Designing a nanobody against the toxin CcdB

A glycine sits in a loop on the bacterial toxin CcdB, with no side chain to cover its backbone. The binding site runs from this loop, across strands bearing valines and a proline, to a short helix and a polar loop beyond it. The effects described here, structures and outcomes alike, are computed from a structural model and have not been verified by experiment.

The target sequence is: MPFTIYRNKGNARIYPYLLNVQSDIIGGLSTRMVIPLVPLAAFTGRPAQRLNPVISVEGVPHLVFTHEMAAVKLNQLGEVVTDLMESRQLVKDAIDFLFDGV

The starting nanobody is: QVQLQESGGGLVQAGGSLRLSCAASGSISSDVFMTWYRQAPGKQREWVATMDRRGRLYYASSVEGRFTLSRDNAKNTVYLQMNSLKPEDTAVYYCNLYQDYELYWGQGTQVTVSS

Predicted starting complex, target first:
Amino acid sequence: MPFTIYRNKGNARIYPYLLNVQSDIIGGLSTRMVIPLVPLAAFTGRPAQRLNPVISVEGVPHLVFTHEMAAVKLNQLGEVVTDLMESRQLVKDAIDFLFDGV
Amino acid sequence: QVQLQESGGGLVQAGGSLRLSCAASGSISSDVFMTWYRQAPGKQREWVATMDRRGRLYYASSVEGRFTLSRDNAKNTVYLQMNSLKPEDTAVYYCNLYQDYELYWGQGTQVTVSS
């Protein structure tokens, strides 16, 4: 499911969660396009306003690192944590900004 | 644009209570995302509590049942009521506000809980 947050089985200390942004239509592939999520409390830089929106994962604020979107293998996706009901548009806007600058 | 000012910190005995305020100057959206953090000396900033964009409340397990968030929209102020305080709650408390793709931080207010 697109816009679903998974636990990261990989480098979870830096990126505890991965946000799947891949459509179900192309879900037959062995990889998923994901955006890593970084806890706001751990971040010391300046996030790019529209590119790195803040969302909540179980109440905890995280930055959406849209510019670090990547393909990962299915076995790197852990348990489903939640989906992005109300924050979906913030992420869609960040993706649009990454590709079109609008 | 939006400036945040925390207040209500101070020295309190263990078991006591404090109410922190985070007052905002400027426009605050009704669906703003508001968070309290704390940072003890030599430690990383720790998440405490969140009021999300729909007004849902979340608390760190270390404070749940003792701390309560509330909001006064007329005063553009968010409150953190802290009861049953412990020495482990000693920290500088920061409020954070996210709206219109911008993060706003307050300067922090010191809370010291003595045994």

Numbering is sequential along each chain, with no antibody scheme applied. Initially the nanobody's CDR1 lies over target V54 to S56 and P61, CDR2 meets the glycine, G59, as well as E86, and CDR3 reaches L40, P47 and Q49. Every edit is to the binder, and each step is compared with the incumbent, the best design so far.

1. What does L103P, in CDR3, do? Prediction: a large loss. The leucine rests against target L40, P47 and V54, whereas the proline variant cannot be placed reliably on the target. Proline restricts the backbone and removes its NH, which may distort the end of CDR3. L103 stays.

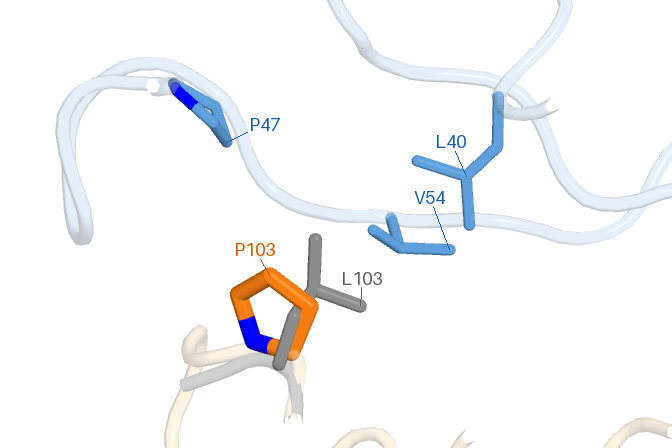
L103P is overlaid on the earlier pose near target L40, P47 and V54, with the old side chain gray, the new one orange and target residues blue. Here and below, any dashes link polar atoms that lie close in one sampled model; the text goes by what most predictions agree on, which may be fewer bonds.

2. How does the CDR1 pair S29A/F33W fare? Prediction: it strengthens binding. Position 29 makes no lasting contact before or after. Tryptophan covers the same target residues as phenylalanine, V54, I55, S56 and P61, and its broader ring may suit this largely nonpolar patch. The pose also shifts, letting binder R45 hydrogen-bond to the backbone of target A41. Neither edit is tested alone, and both enter the incumbent.

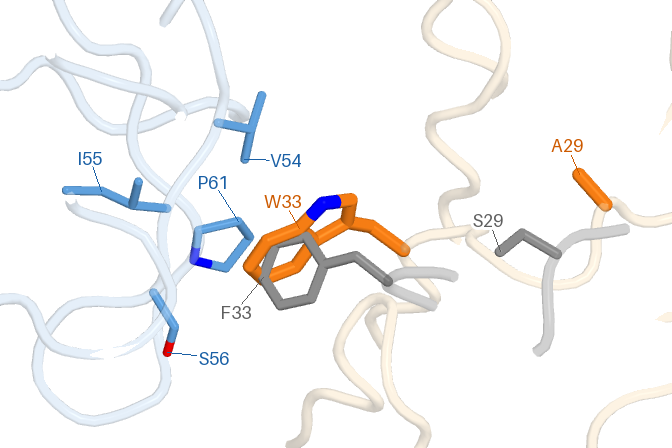
S29A/F33W is shown with target V54, I55, S56 and P61.

3. What happens when CDR3 takes Y98M/Y101S/L103M? Prediction: the effect is strongly negative. In the incumbent, Y98 lies against target L40, P47 and V54, Y101 against Q49, and L103 against L40. The variant has no dependable pose. Losing both rings may leave the loop poorly supported, but the blame cannot be divided. The edits are dropped.

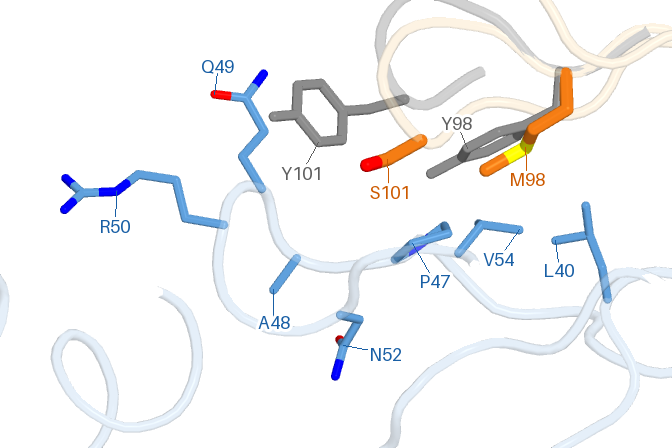
Y98M and Y101S are superimposed on the earlier pose near target L40, P47, Q49 and V54.

4. And T50Q/Y98P/Y101F, spanning CDR2 and CDR3? Prediction: severely damaging. The model finds no convincing placement. Glutamine lengthens the binder side chain that hydrogen-bonds to the backbone of target G59, proline removes the ring beside L40, P47 and V54, and phenylalanine drops a hydroxyl near Q49. Any could contribute, and none is kept.

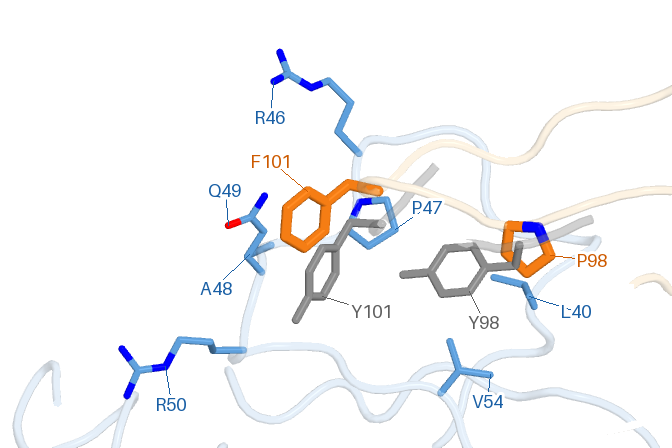
Y98P and Y101F are set on the earlier pose beside target L40, P47, Q49 and V54.

5. What follows from Y101R alone, in CDR3? Prediction: a large gain. Like the tyrosine, the arginine leans on target Q49, but it also hydrogen-bonds to the backbone of P47. A long hydrogen-bond donor seems to suit this polar loop, enough to outweigh the nearby positive charge of target R46. Elsewhere, binder T50 gains contact with target P61, while binder R45 loses its bond to A41. This becomes the incumbent.

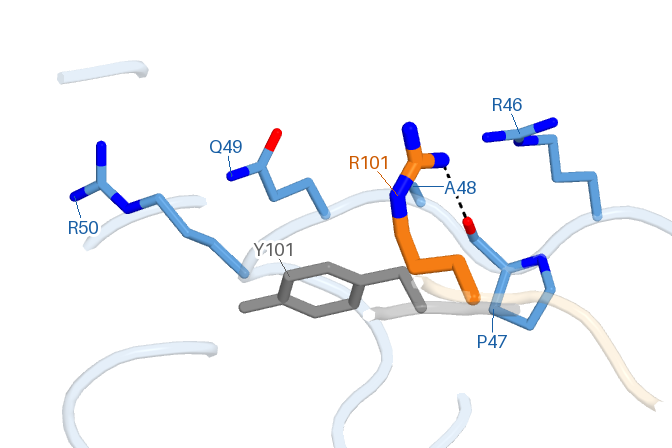
Y101R appears beside target R46, P47 and Q49.

6. Does Y58S, in CDR2, make a difference? Prediction: essentially no change. The tyrosine touches target S56 and G59, while serine only grazes G59. The ring apparently adds little, a reminder that a visible contact need not be a valuable one. The incumbent keeps Y58.

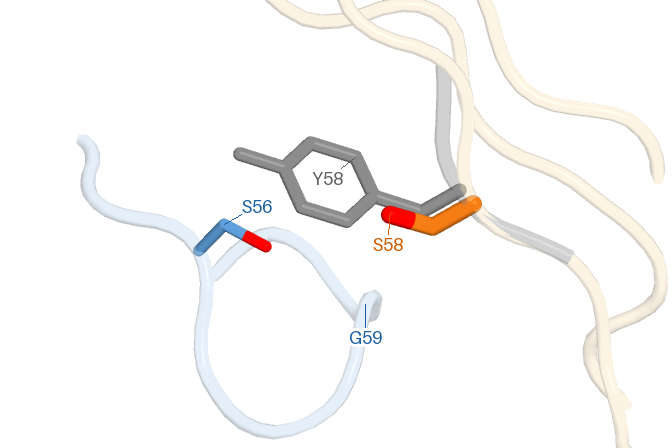
Y58S is drawn with target S56 and G59.

7. What about T50V/Y58L, both in CDR2? Prediction: binding weakens sharply. No reliable pose emerges. Valine has threonine's shape but lacks the hydroxyl that can bond to the backbone of target G59. Since step 6 shows that the ring at binder position 58 is dispensable, T50V is the likelier cause, though leucine is not tested alone. Both are discarded.

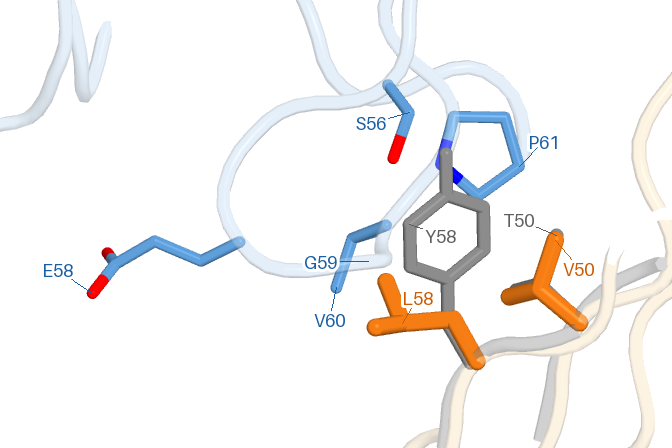
T50V/Y58L is overlaid on the earlier pose near target S56, G59 and P61.

8. How does A29P/Y58S/R101Y, with an edit in each CDR, compare? Prediction: a loss. Binder P29 makes no lasting contact, and S58 touches target G59. Y101 lies along target Q49, R50, N52 and P53, with its backbone bonded to Q49, but the arginine's bond to P47 is gone, as is that of binder T50 to G59. Undoing step 5 plausibly explains the decline, although A29P may share in it. The incumbent stands.

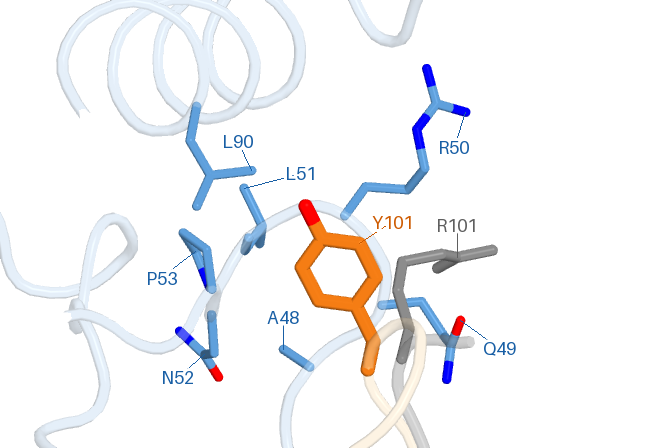
R101Y is shown near target Q49, R50, N52 and P53, with the old binder laid onto the new pose.

9. What comes of T50I/R54S/Y98E, in CDR2 and CDR3? Prediction: a heavy loss. The variant has no trustworthy pose. The edits remove the threonine facing target G59 and the arginine paired with E86, and put a charge where tyrosine meets L40, P47 and V54. Burying a carboxylate among nonpolar residues is usually costly, but this step cannot isolate that effect. Nothing carries forward.

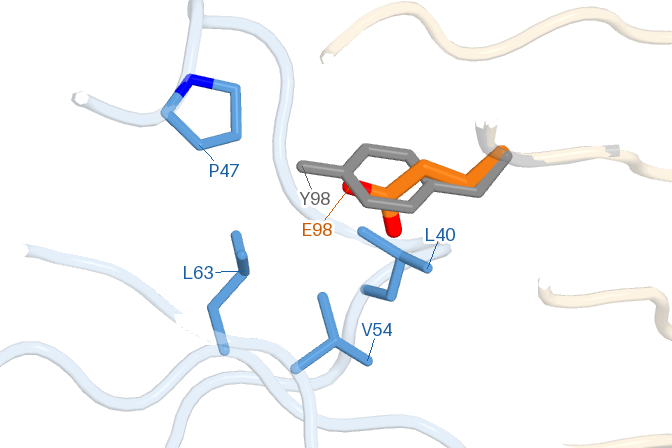
Y98E is placed on the earlier pose among target L40, P47, V54 and L63.

10. Where does T35S/E102D, in CDR1 and CDR3, leave the design? Prediction: tolerated, with no real gain. Serine brushes target P61 as lightly as threonine does, and aspartate preserves glutamate's salt bridge with target R46, so either acid seems to serve. Binder T50 loses its bond to G59 without evident cost. The incumbent is unchanged.

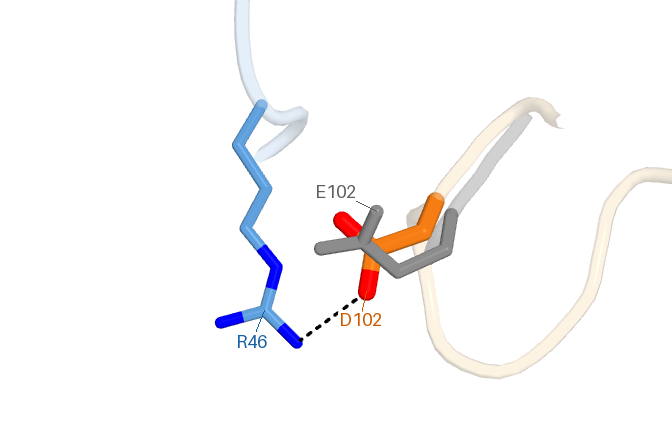
E102D is shown opposite target R46.

11. What does T50I do by itself in CDR2? Prediction: highly damaging. Threonine bonds to the backbone of target G59 and touches P61, and with isoleucine the model cannot settle on a pose. This edit would suffice to explain step 9. Because step 10 loses the hydrogen bond harmlessly, the likely requirement is broader: a small, polar side chain that fits closely against the glycine loop. T50 remains.

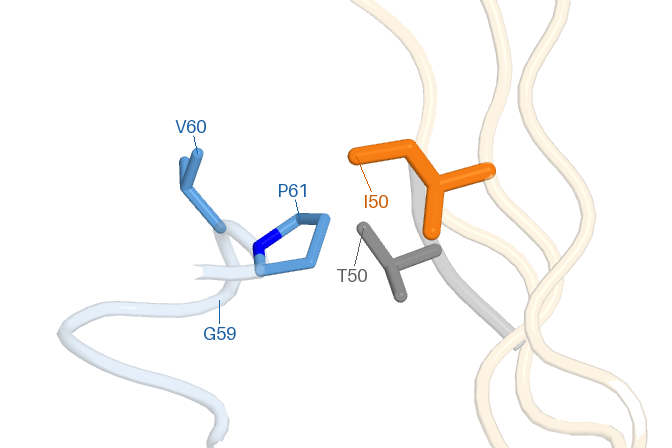
T50I is drawn beside target G59, V60 and P61.

12. How does Y98W, in CDR3, turn out? Prediction: a large loss. Tryptophan keeps tyrosine's contacts with target L40, P47 and V54 and adds L63. Binder R45 regains its bond to A41, while binder T50 slips off P61. The contacts do not explain so large a decline, though the bigger ring may fit the space less well. Y98 is retained.

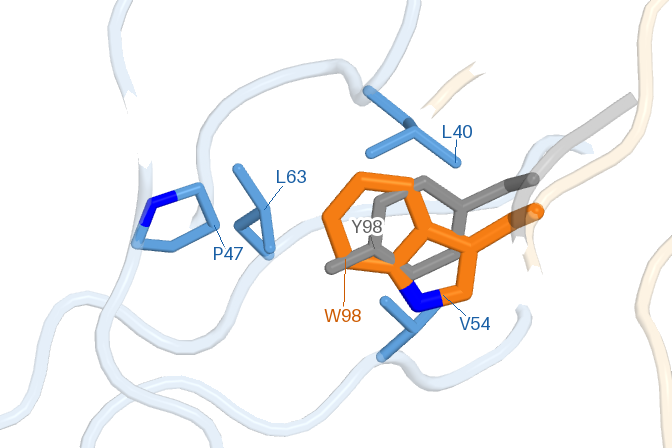
Y98W sits among target L40, P47, V54 and L63.

13. What is the effect of M34I/Y58S/L103Q, spread over the three CDRs? Prediction: advantageous. Binder position 34 has no lasting target contact either way, and S58 skims target G59. Q103 keeps leucine's contact with target L40 and adds hydrogen bonds to the backbone of L40 and F43, while binder R45 bonds to A41 again. An amide suits exposed backbone, making L103Q the probable source, but M34I could help by changing the binder's internal packing. All three join the incumbent.

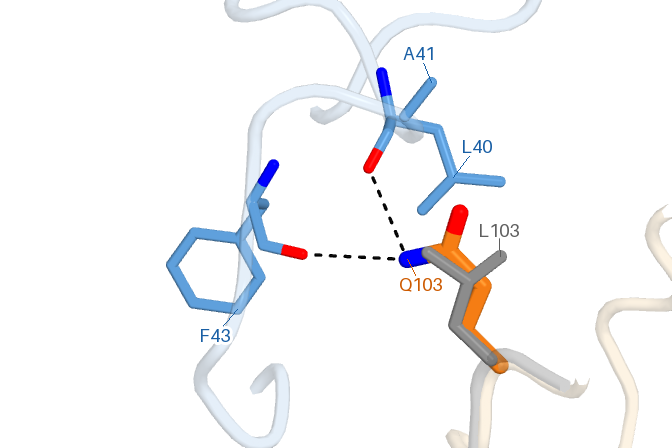
L103Q is shown with target L40, A41 and F43.

14. What happens with R54G, in CDR2? Prediction: about neutral. The arginine's salt bridge with target E86 disappears, and glycine makes no steady contact in its place. Binder R56 also pairs with E86 in the incumbent, which may make R54 redundant. With nothing gained, R54 stays.

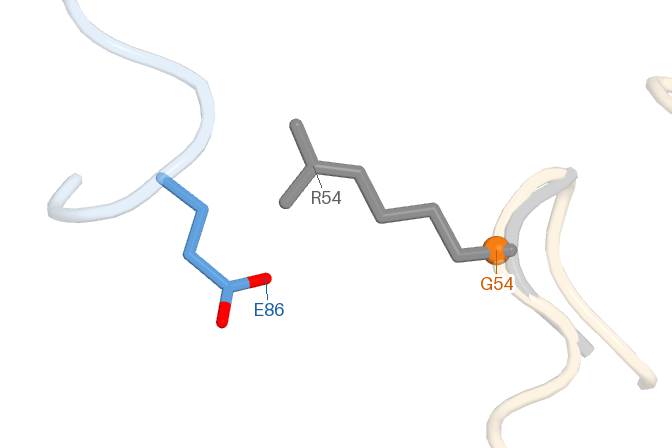
R54G appears opposite target E86.

15. And S58H, in the same loop? Prediction: no appreciable effect. Histidine rests on target G59 more fully than serine does. With tyrosine, serine and histidine performing alike, this binder position seems to contribute little. The incumbent keeps S58.

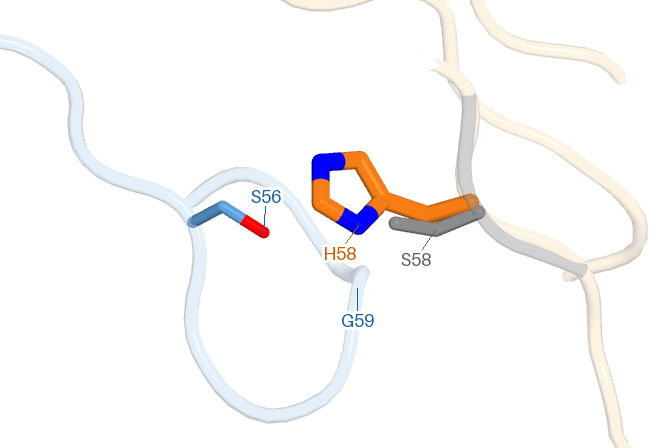
S58H is drawn near target S56 and G59.

16. How does W33F/Y98I/E102Q, in CDR1 and CDR3, fare? Prediction: it greatly weakens binding. No credible pose is found. The edits shrink the ring over target V54 to S56 and P61, remove the ring beside L40 and P47, and neutralize the partner of R46. Y98I is a suspect, since every variant lacking that tyrosine does badly, but the causes are not separated. The set is dropped.

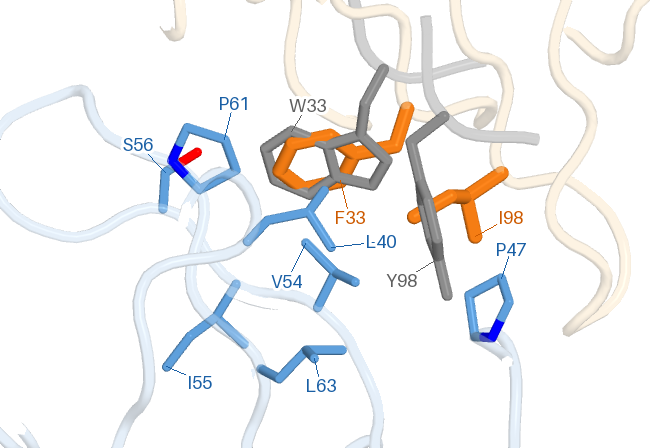
W33F and Y98I are overlaid on the earlier pose near target L40, P47, V54, S56 and P61.

17. What does the CDR2 pair T50N/S58Y bring? Prediction: a strongly negative effect. Asparagine only brushes target S56, G59 and P61, without threonine's backbone hydrogen bond, and binder T35 loses touch with P61. Y58 rests on G59. As tyrosine and serine are interchangeable in step 6, T50N is the likely cause, suggesting that polarity without the right shape is insufficient. The incumbent holds.

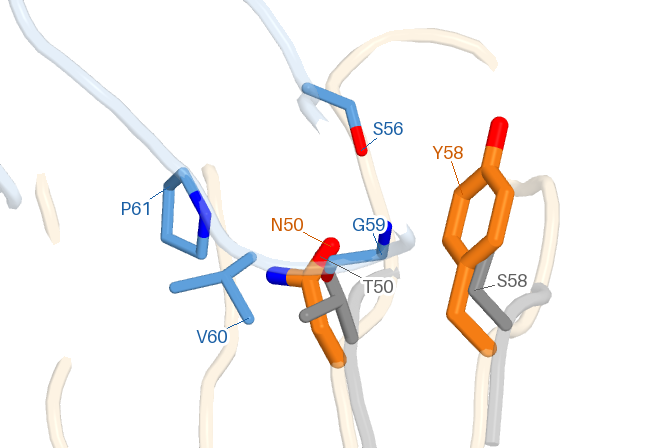
T50N/S58Y is shown with target S56, G59, V60 and P61.

The best design overall comes from step 13. It carries S29A/F33W/M34I/Y58S/Y101R/L103Q and is predicted to bind far better than the starting nanobody.

Its sequence is: QVQLQESGGGLVQAGGSLRLSCAASGSIASDVWITWYRQAPGKQREWVATMDRRGRLSYASSVEGRFTLSRDNAKNTVYLQMNSLKPEDTAVYYCNLYQDREQYWGQGTQVTVSS

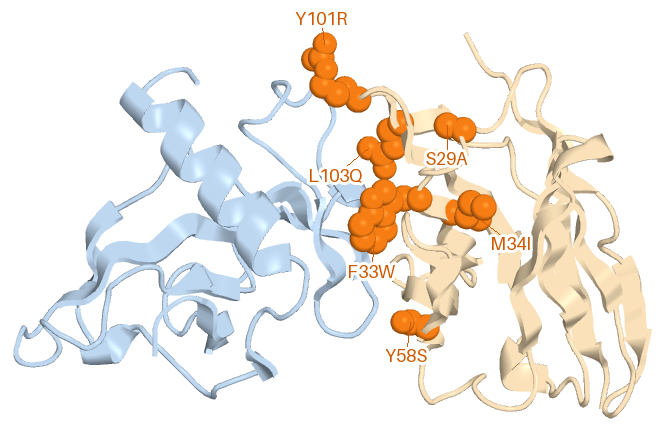
The final complex has the target in pale blue, the binder in pale orange and the side chains that differ from the start as orange spheres.

The predictions favor a binder that combines fitted aromatic rings with hydrogen bonds to this target's backbone. Threonine at binder position 50 suits target G59 and P61, and tyrosine at 98 suits L40, P47 and V54. Arginine at 101, reaching the backbone of target P47, is the clearest single improvement. Tryptophan at 33, over the target's strands, and glutamine at 103, against the backbone of L40 and F43, are also favored, though each arrives alongside other edits. Either acid at binder position 102 can pair with target R46, while position 58 and the salt bridge from binder R54 leave room for change.

The predictions argue against proline at binder position 103, bulkier or nonpolar substitutes at 50, and replacing Y98, even with a larger ring that touches more of the target.